# Minibinder mutations against a TetR/AcrR family regulator

The target is a TetR/AcrR family transcriptional regulator from Microbacteriaceae, possibly just one domain of it.

Target sequence: MARRLTPEARRAEIVETAHQVIAEKGYRSLSLRAVATRCGMSAPGLMYYFPDMQSLLEAVLEHRDEVDIAAIVPEDLGEQSFADLIDAAAAYYVERVDDQRSFDALEAEALDPNHPAHSWFAARNARNIELLRPVIEREFADPDTAMRMLRYLFDGLRLNWLRNPDTRALFEDVHAVRSFLLNGLERKVPAAG

Starting binder: MSKKKKVDNAIFKLILKILKALDDGNTEKAEELLEEIEEIAENSDDPEDYKPIIEFVKKLIKS

Structure prediction before any mutation:
């Protein structure tokens, strides 16, 4: 039975429901029919909002990023150090191993150019770079290299952790990555010293 | 999430706070946080499992 919602509120309900399906059963379980059933609407009714799996999947992935960014990144980045952001992300994701494992598996599948999330993941990389750029440019003499090293080191650290999740070993790896980025890359010379 | 996993995650978050305290030069805060970690580990089901990470953190505070 459909409730009386604005189109925007109905769309948000569909995305939240799809997020719940993914949390319970993983990305491979997501289908237009499964989500429509859980929302109490017909498949054609859902297809008015999301005509195909690509559009639904992209909306769900965008919602996930919005939730995660809001939890990790403060609205005022002017006071946050780069180390603060690493620590906030680590603290946030350590409790979300299963979600992160499913997300990384999906990203690996999406390397195939024909995968419905392929272009979304490509665009996401650019958005994440732009989100972090102000902090990186403030602290590092060569921000492009620092951003590249951050991306490579964090991807490797995360995949290693997800293969055999060991929270104690994760700390040692976070410490090593922090130390490399903070002490091993050339820092920007402050104007006042 | 299992009870052990919750303890592991709580200790991990405290260790991140130790890293911040050391970045700030606040060794006293780092030592207070270590005591909290030791209390949590002692009250856990398997206190011996945390000895290696506690020793690693002690070395960081001394360095």

All structures and binding effects here are computational predictions, with no experimental measurements behind them.

## 1. p.Phe56Tyr

Phe56, on the binder's third helix, packs against the target's Phe171 and Glu172. Under p.Phe56Tyr, predicted affinity goes up sharply, and this mutant becomes the running best.

Tyrosine keeps both contacts and adds a hydrogen bond to the target's His175, which the binder's Leu19 now touches too. The likely advantage is that the ring still covers Phe171 while the new hydroxyl finds a polar partner beside it.

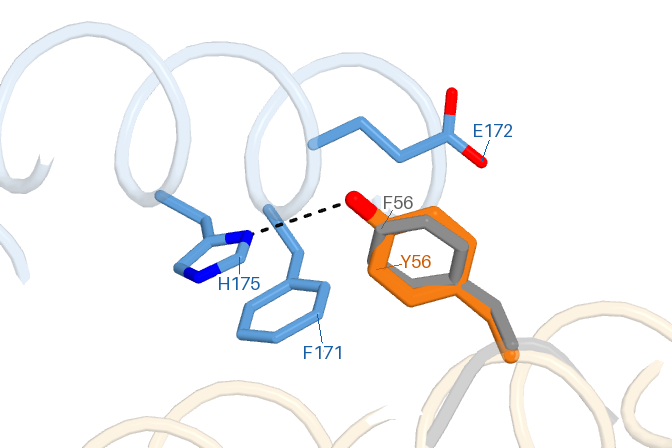
The p.Phe56Tyr site with target Phe171, Glu172 and His175; close-ups show the old side chain in gray, the new one in orange and target residues in blue. Each close-up shows one of several predicted models, with close polar atoms joined by dashes; a bond that most other predictions lack is treated as absent in the text.

## 2. p.Pro52Leu

Pro52, also on helix 3, rests against the target's Arg168. The predicted effect of p.Pro52Leu on binding is about neutral, so the running best keeps proline.

Leucine leans on the same arginine and picks up no other partner. Apparently either nonpolar side chain serves for this contact.

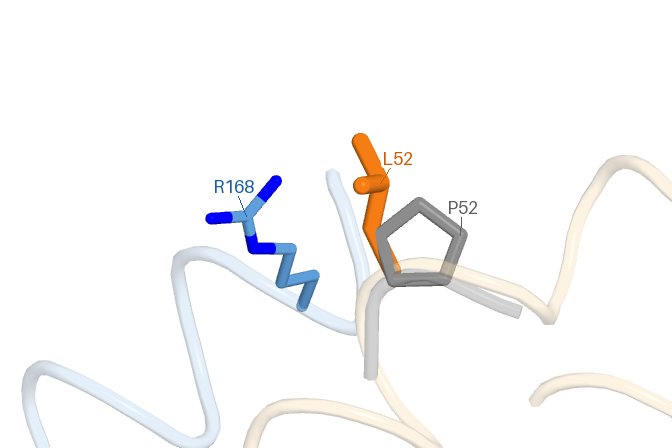
The p.Pro52Leu site with target Arg168.

## 3. p.Asp23Gln

Asp23, on the binder's first helix, forms a salt bridge with the target's Arg178. For the p.Asp23Gln mutant, we'd expect weaker binding than the running best's, so aspartate stays.

Glutamine still reaches Arg178, but through a hydrogen bond. It is both uncharged and longer than aspartate, and either difference could make it a poorer partner.

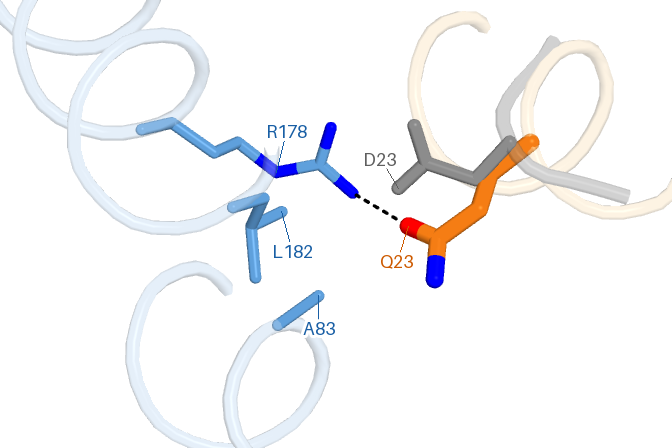
The p.Asp23Gln site with target Ala83, Arg178 and Leu182.

## 4. p.Asp8Thr

Asp8 on helix 1 only grazes the target's Thr167. Under p.Asp8Thr, computed affinity goes down, and the mutation is dropped.

Threonine actually packs more fully against Thr167, so the contacts don't explain the loss. One possibility is that its branching close to the backbone suits the helix poorly.

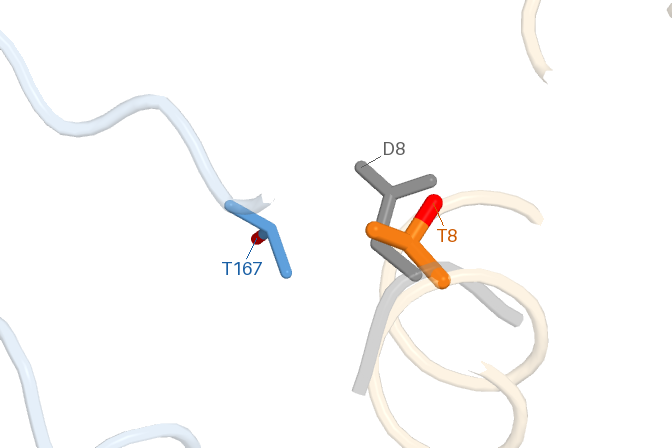
The p.Asp8Thr site with target Thr167.

## 5. p.Lys20Met

The binder's Lys20, on helix 1, makes a salt bridge with the target's Asp84. The prediction for p.Lys20Met is strongly unfavorable, and lysine stays.

The mutant cannot be placed on the target with confidence, leaving no new contacts to inspect. Methionine has similar reach but no charge, which suggests that this acidic stretch of the target wants a positive partner.

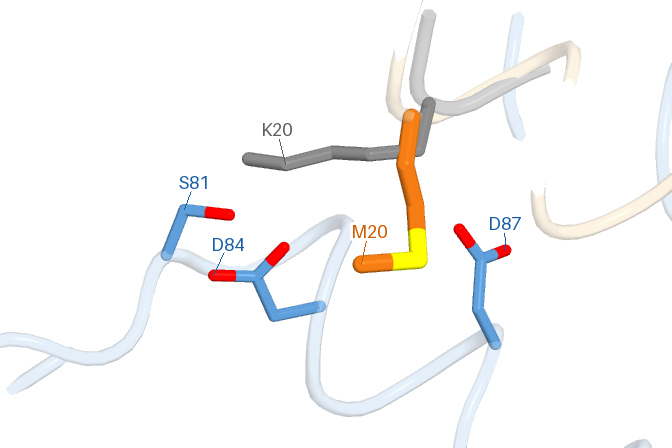
The p.Lys20Met site with target Ser81, Asp84 and Asp87.

## 6. p.Asn9Val

Asn9 on helix 1 lies against the target's Val94 and Glu95. For the p.Asn9Val mutant, we'd expect stronger binding than the running best's, and it takes over, carrying Tyr56 along.

Valine touches the same two residues. Nearby, the binder's Lys13 stops packing against Glu95 but keeps its salt bridge to it. A small hydrophobic side chain probably matches Val94 better than a polar amide does.

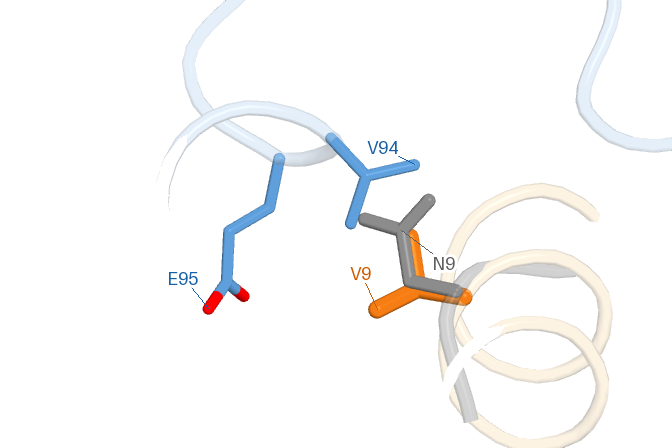
The p.Asn9Val site with target Val94 and Glu95.

## 7. p.Lys13Glu

Lys13, a helical turn along from Val9, touches the target's Ala91 and pairs with Glu95. Under p.Lys13Glu, predicted affinity falls steeply, so the running best is unchanged.

No reliable binding arrangement emerges. Losing the positive charge rules out the salt bridge, and placing an acid opposite Glu95 plausibly adds repulsion.

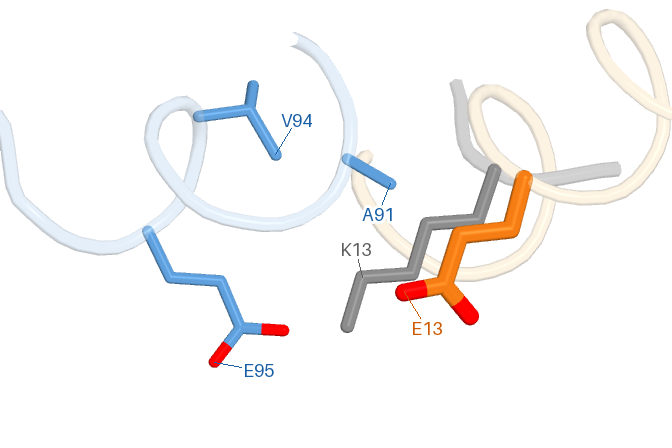
The p.Lys13Glu site with target Ala91, Val94 and Glu95.

## 8. p.Tyr56Leu

The binder's Tyr56 covers the target's Phe171 and Glu172 and hydrogen-bonds to His175. As modelled, p.Tyr56Leu is very unfavorable for binding, and tyrosine stays.

Leucine still contacts Phe171 and Glu172, but the hydrogen bond disappears, along with the contact between the binder's Leu19 and His175. Phenylalanine lacked those same two interactions, so hydrophobic bulk alone seems insufficient here.

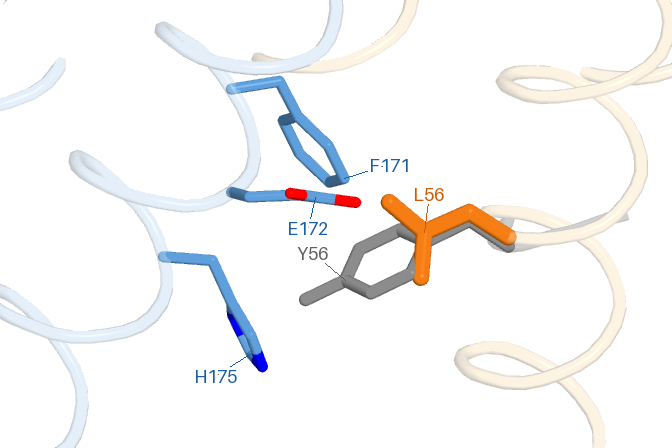
The p.Tyr56Leu site with target Phe171, Glu172 and His175.

## 9. p.Met1Phe and p.Tyr56Phe

Met1, in the binder's N-terminal loop, touches the target's Glu95, while Tyr56 engages Phe171, Glu172 and His175. With both changed to phenylalanine, we'd expect much weaker binding than the running best's. Neither mutation is kept.

Phe1 still touches Glu95, and Phe56 packs against Phe171 and His175 without a hydrogen bond. Elsewhere, the binder's Asp8 gains a salt bridge to Arg168, Tyr50 meets that arginine, and Lys13 packs on Glu95 again. Leu19 loses His175, and Ile53 loses Arg168.

The missing hydroxyl is a reasonable suspect given mutant 1, but Phe1 is never tried alone and may contribute.

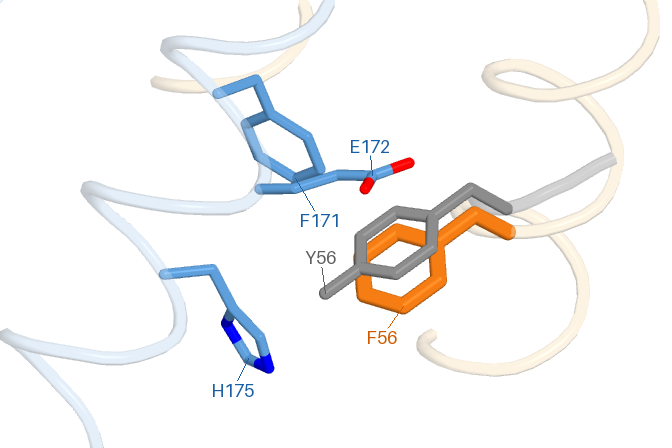
The p.Tyr56Phe site with target Phe171, Glu172 and His175.

## 10. p.Leu19Glu and p.Ile53Thr

Leu19 on helix 1 contacts the target's Phe171, His175 and Arg178, and Ile53 on helix 3 contacts Arg168. Under p.Leu19Glu with p.Ile53Thr, computed affinity drops a long way, and both are discarded.

How this mutant would sit on the target is uncertain. Both mutations replace hydrophobic side chains with polar ones, which could disrupt the interface or the binder's own packing. Their effects can't be separated.

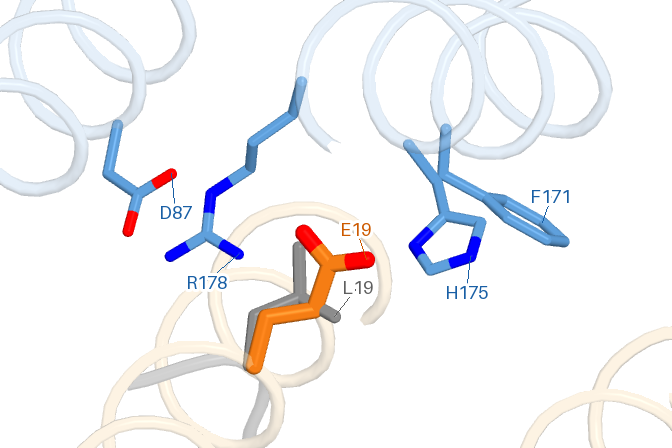
The p.Leu19Glu site with target Asp87, Phe171, His175 and Arg178.

## 11. p.Leu19Val

Here the binder's Leu19 changes alone, starting from the same contacts with Phe171, His175 and Arg178. The predicted effect of p.Leu19Val is unfavorable, so leucine stays.

Valine reaches only Phe171, and the binder's Tyr56 loses its hydrogen bond to His175. Leucine's extra length probably matters both for its own packing and for holding that histidine where the tyrosine can meet it.

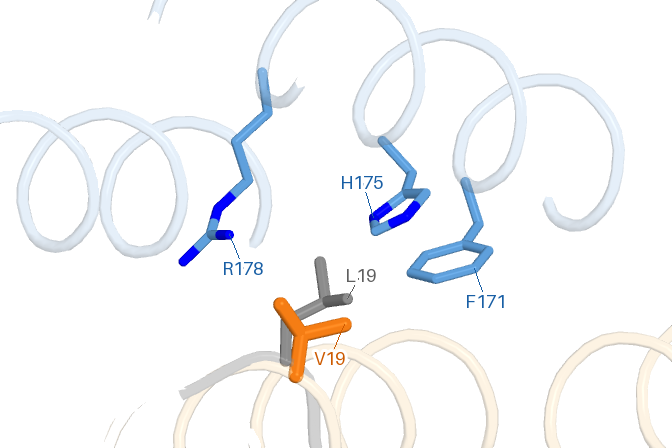
The p.Leu19Val site with target Phe171, His175 and Arg178.

## 12. p.Phe12Tyr

Phe12 on helix 1 nestles among the target's Ala90, Val94, Thr167, Leu170 and Phe171. For the p.Phe12Tyr mutant, we'd expect far weaker binding than the running best's, and phenylalanine is retained.

The modelled complex is too uncertain to read contacts from. This pocket is mostly nonpolar, so a hydroxyl may find neither room nor a good partner. Compare position 56, where the same substitution has a histidine within reach.

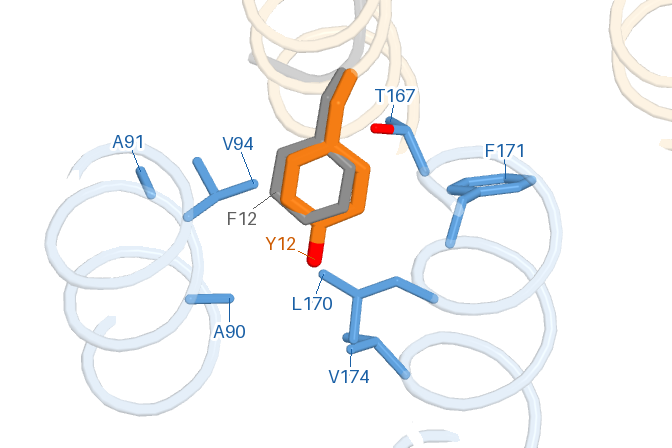
The p.Phe12Tyr site with target Ala90, Ala91, Val94, Thr167, Leu170, Phe171 and Val174.

## 13. p.Lys13Leu

Back on helix 1, Lys13 packs against the target's Ala91 and forms a salt bridge with Glu95. Under p.Lys13Leu, predicted affinity goes down heavily, so lysine remains.

Leucine preserves the Ala91 contact but not the salt bridge. Since neutral and acidic replacements both fare badly, the positive charge itself looks important.

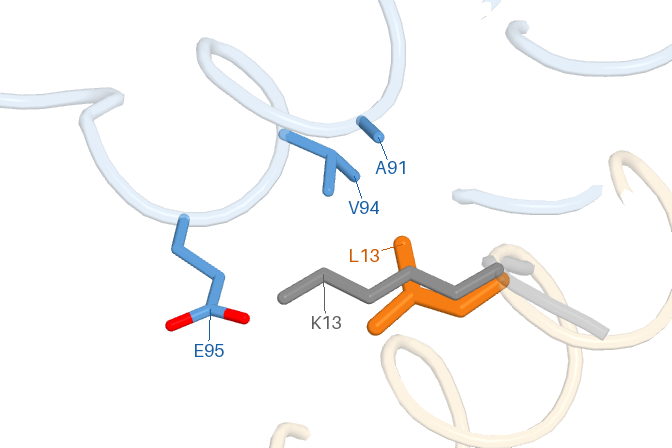
The p.Lys13Leu site with target Ala91, Val94 and Glu95.

## 14. p.Asp23Glu

The binder's Asp23 is still paired with the target's Arg178. The computed result for p.Asp23Glu is unfavorable, and the running best stands.

Glutamate keeps the salt bridge, so charge alone can't account for the loss. Glutamate and glutamine are each one carbon longer than aspartate, suggesting that the shorter side chain fits this spacing better.

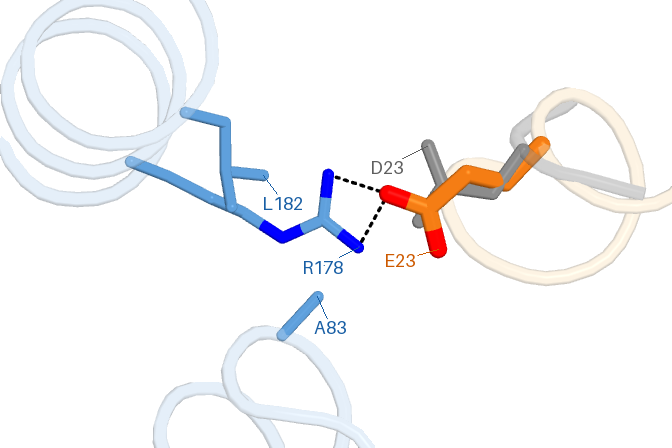
The p.Asp23Glu site with target Ala83, Arg178 and Leu182.

## 15. p.Ile15Gly and p.Pro52Leu

Ile15 on helix 1 packs against the target's Phe171, and Pro52 on helix 3 against Arg168. For the mutant with p.Ile15Gly and p.Pro52Leu, we'd expect much stronger binding than the running best's, and both mutations are carried forward.

Gly15 makes only slight contact with Phe171, Leu52 rests on Arg168, and the binder's Val57 regains a contact with Phe171. Removing isoleucine's bulk may let helix 3 settle around that ring, even though glycine usually destabilizes helices. Leu52 alone was about neutral in an earlier background, but Gly15 is never tried alone, so the gain belongs to the pair.

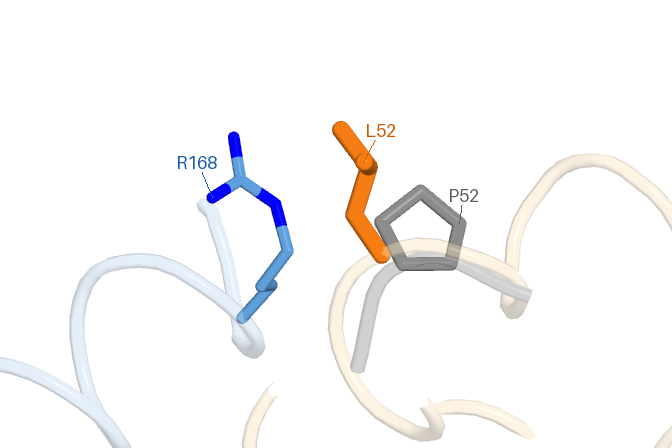
The p.Pro52Leu site with target Arg168.

## The final design and what the target wants

The best design overall is mutant 15, combining p.Asn9Val, p.Ile15Gly, p.Pro52Leu and p.Phe56Tyr. It is predicted to bind far better than the starting binder, with a confidently modelled interface.

Final binder: MSKKKKVDVAIFKLGLKILKALDDGNTEKAEELLEEIEEIAENSDDPEDYKLIIEYVKKLIKS

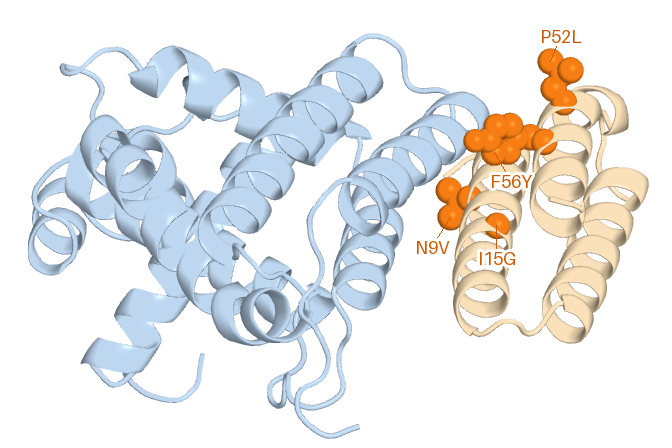
The final complex, with the target in pale blue, the binder in pale orange and side chains that differ from the start as orange spheres.

The predictions favor a hydrophobic center built around the target's Phe171. The binder surrounds it with Phe12, Leu16, Leu19, Ile53, Tyr56, Val57 and Leu60, although Leu16, Val57 and Leu60 are never varied. Position 12 prefers phenylalanine to tyrosine, position 19 needs leucine's reach, and position 56 does best with a tyrosine that hydrogen-bonds to His175. Valine at position 9 suits the target's Val94, and Gly15 with Leu52 is favored as a pair.

Around that center, the predictions favor complementary charges: binder Lys13 for target Glu95, Lys20 for Asp84, and the short Asp23 for Arg178. They argue against removing either lysine's charge, lengthening residue 23, shortening residue 19, putting threonine at position 8, adding a hydroxyl at position 12 or giving up the one at position 56.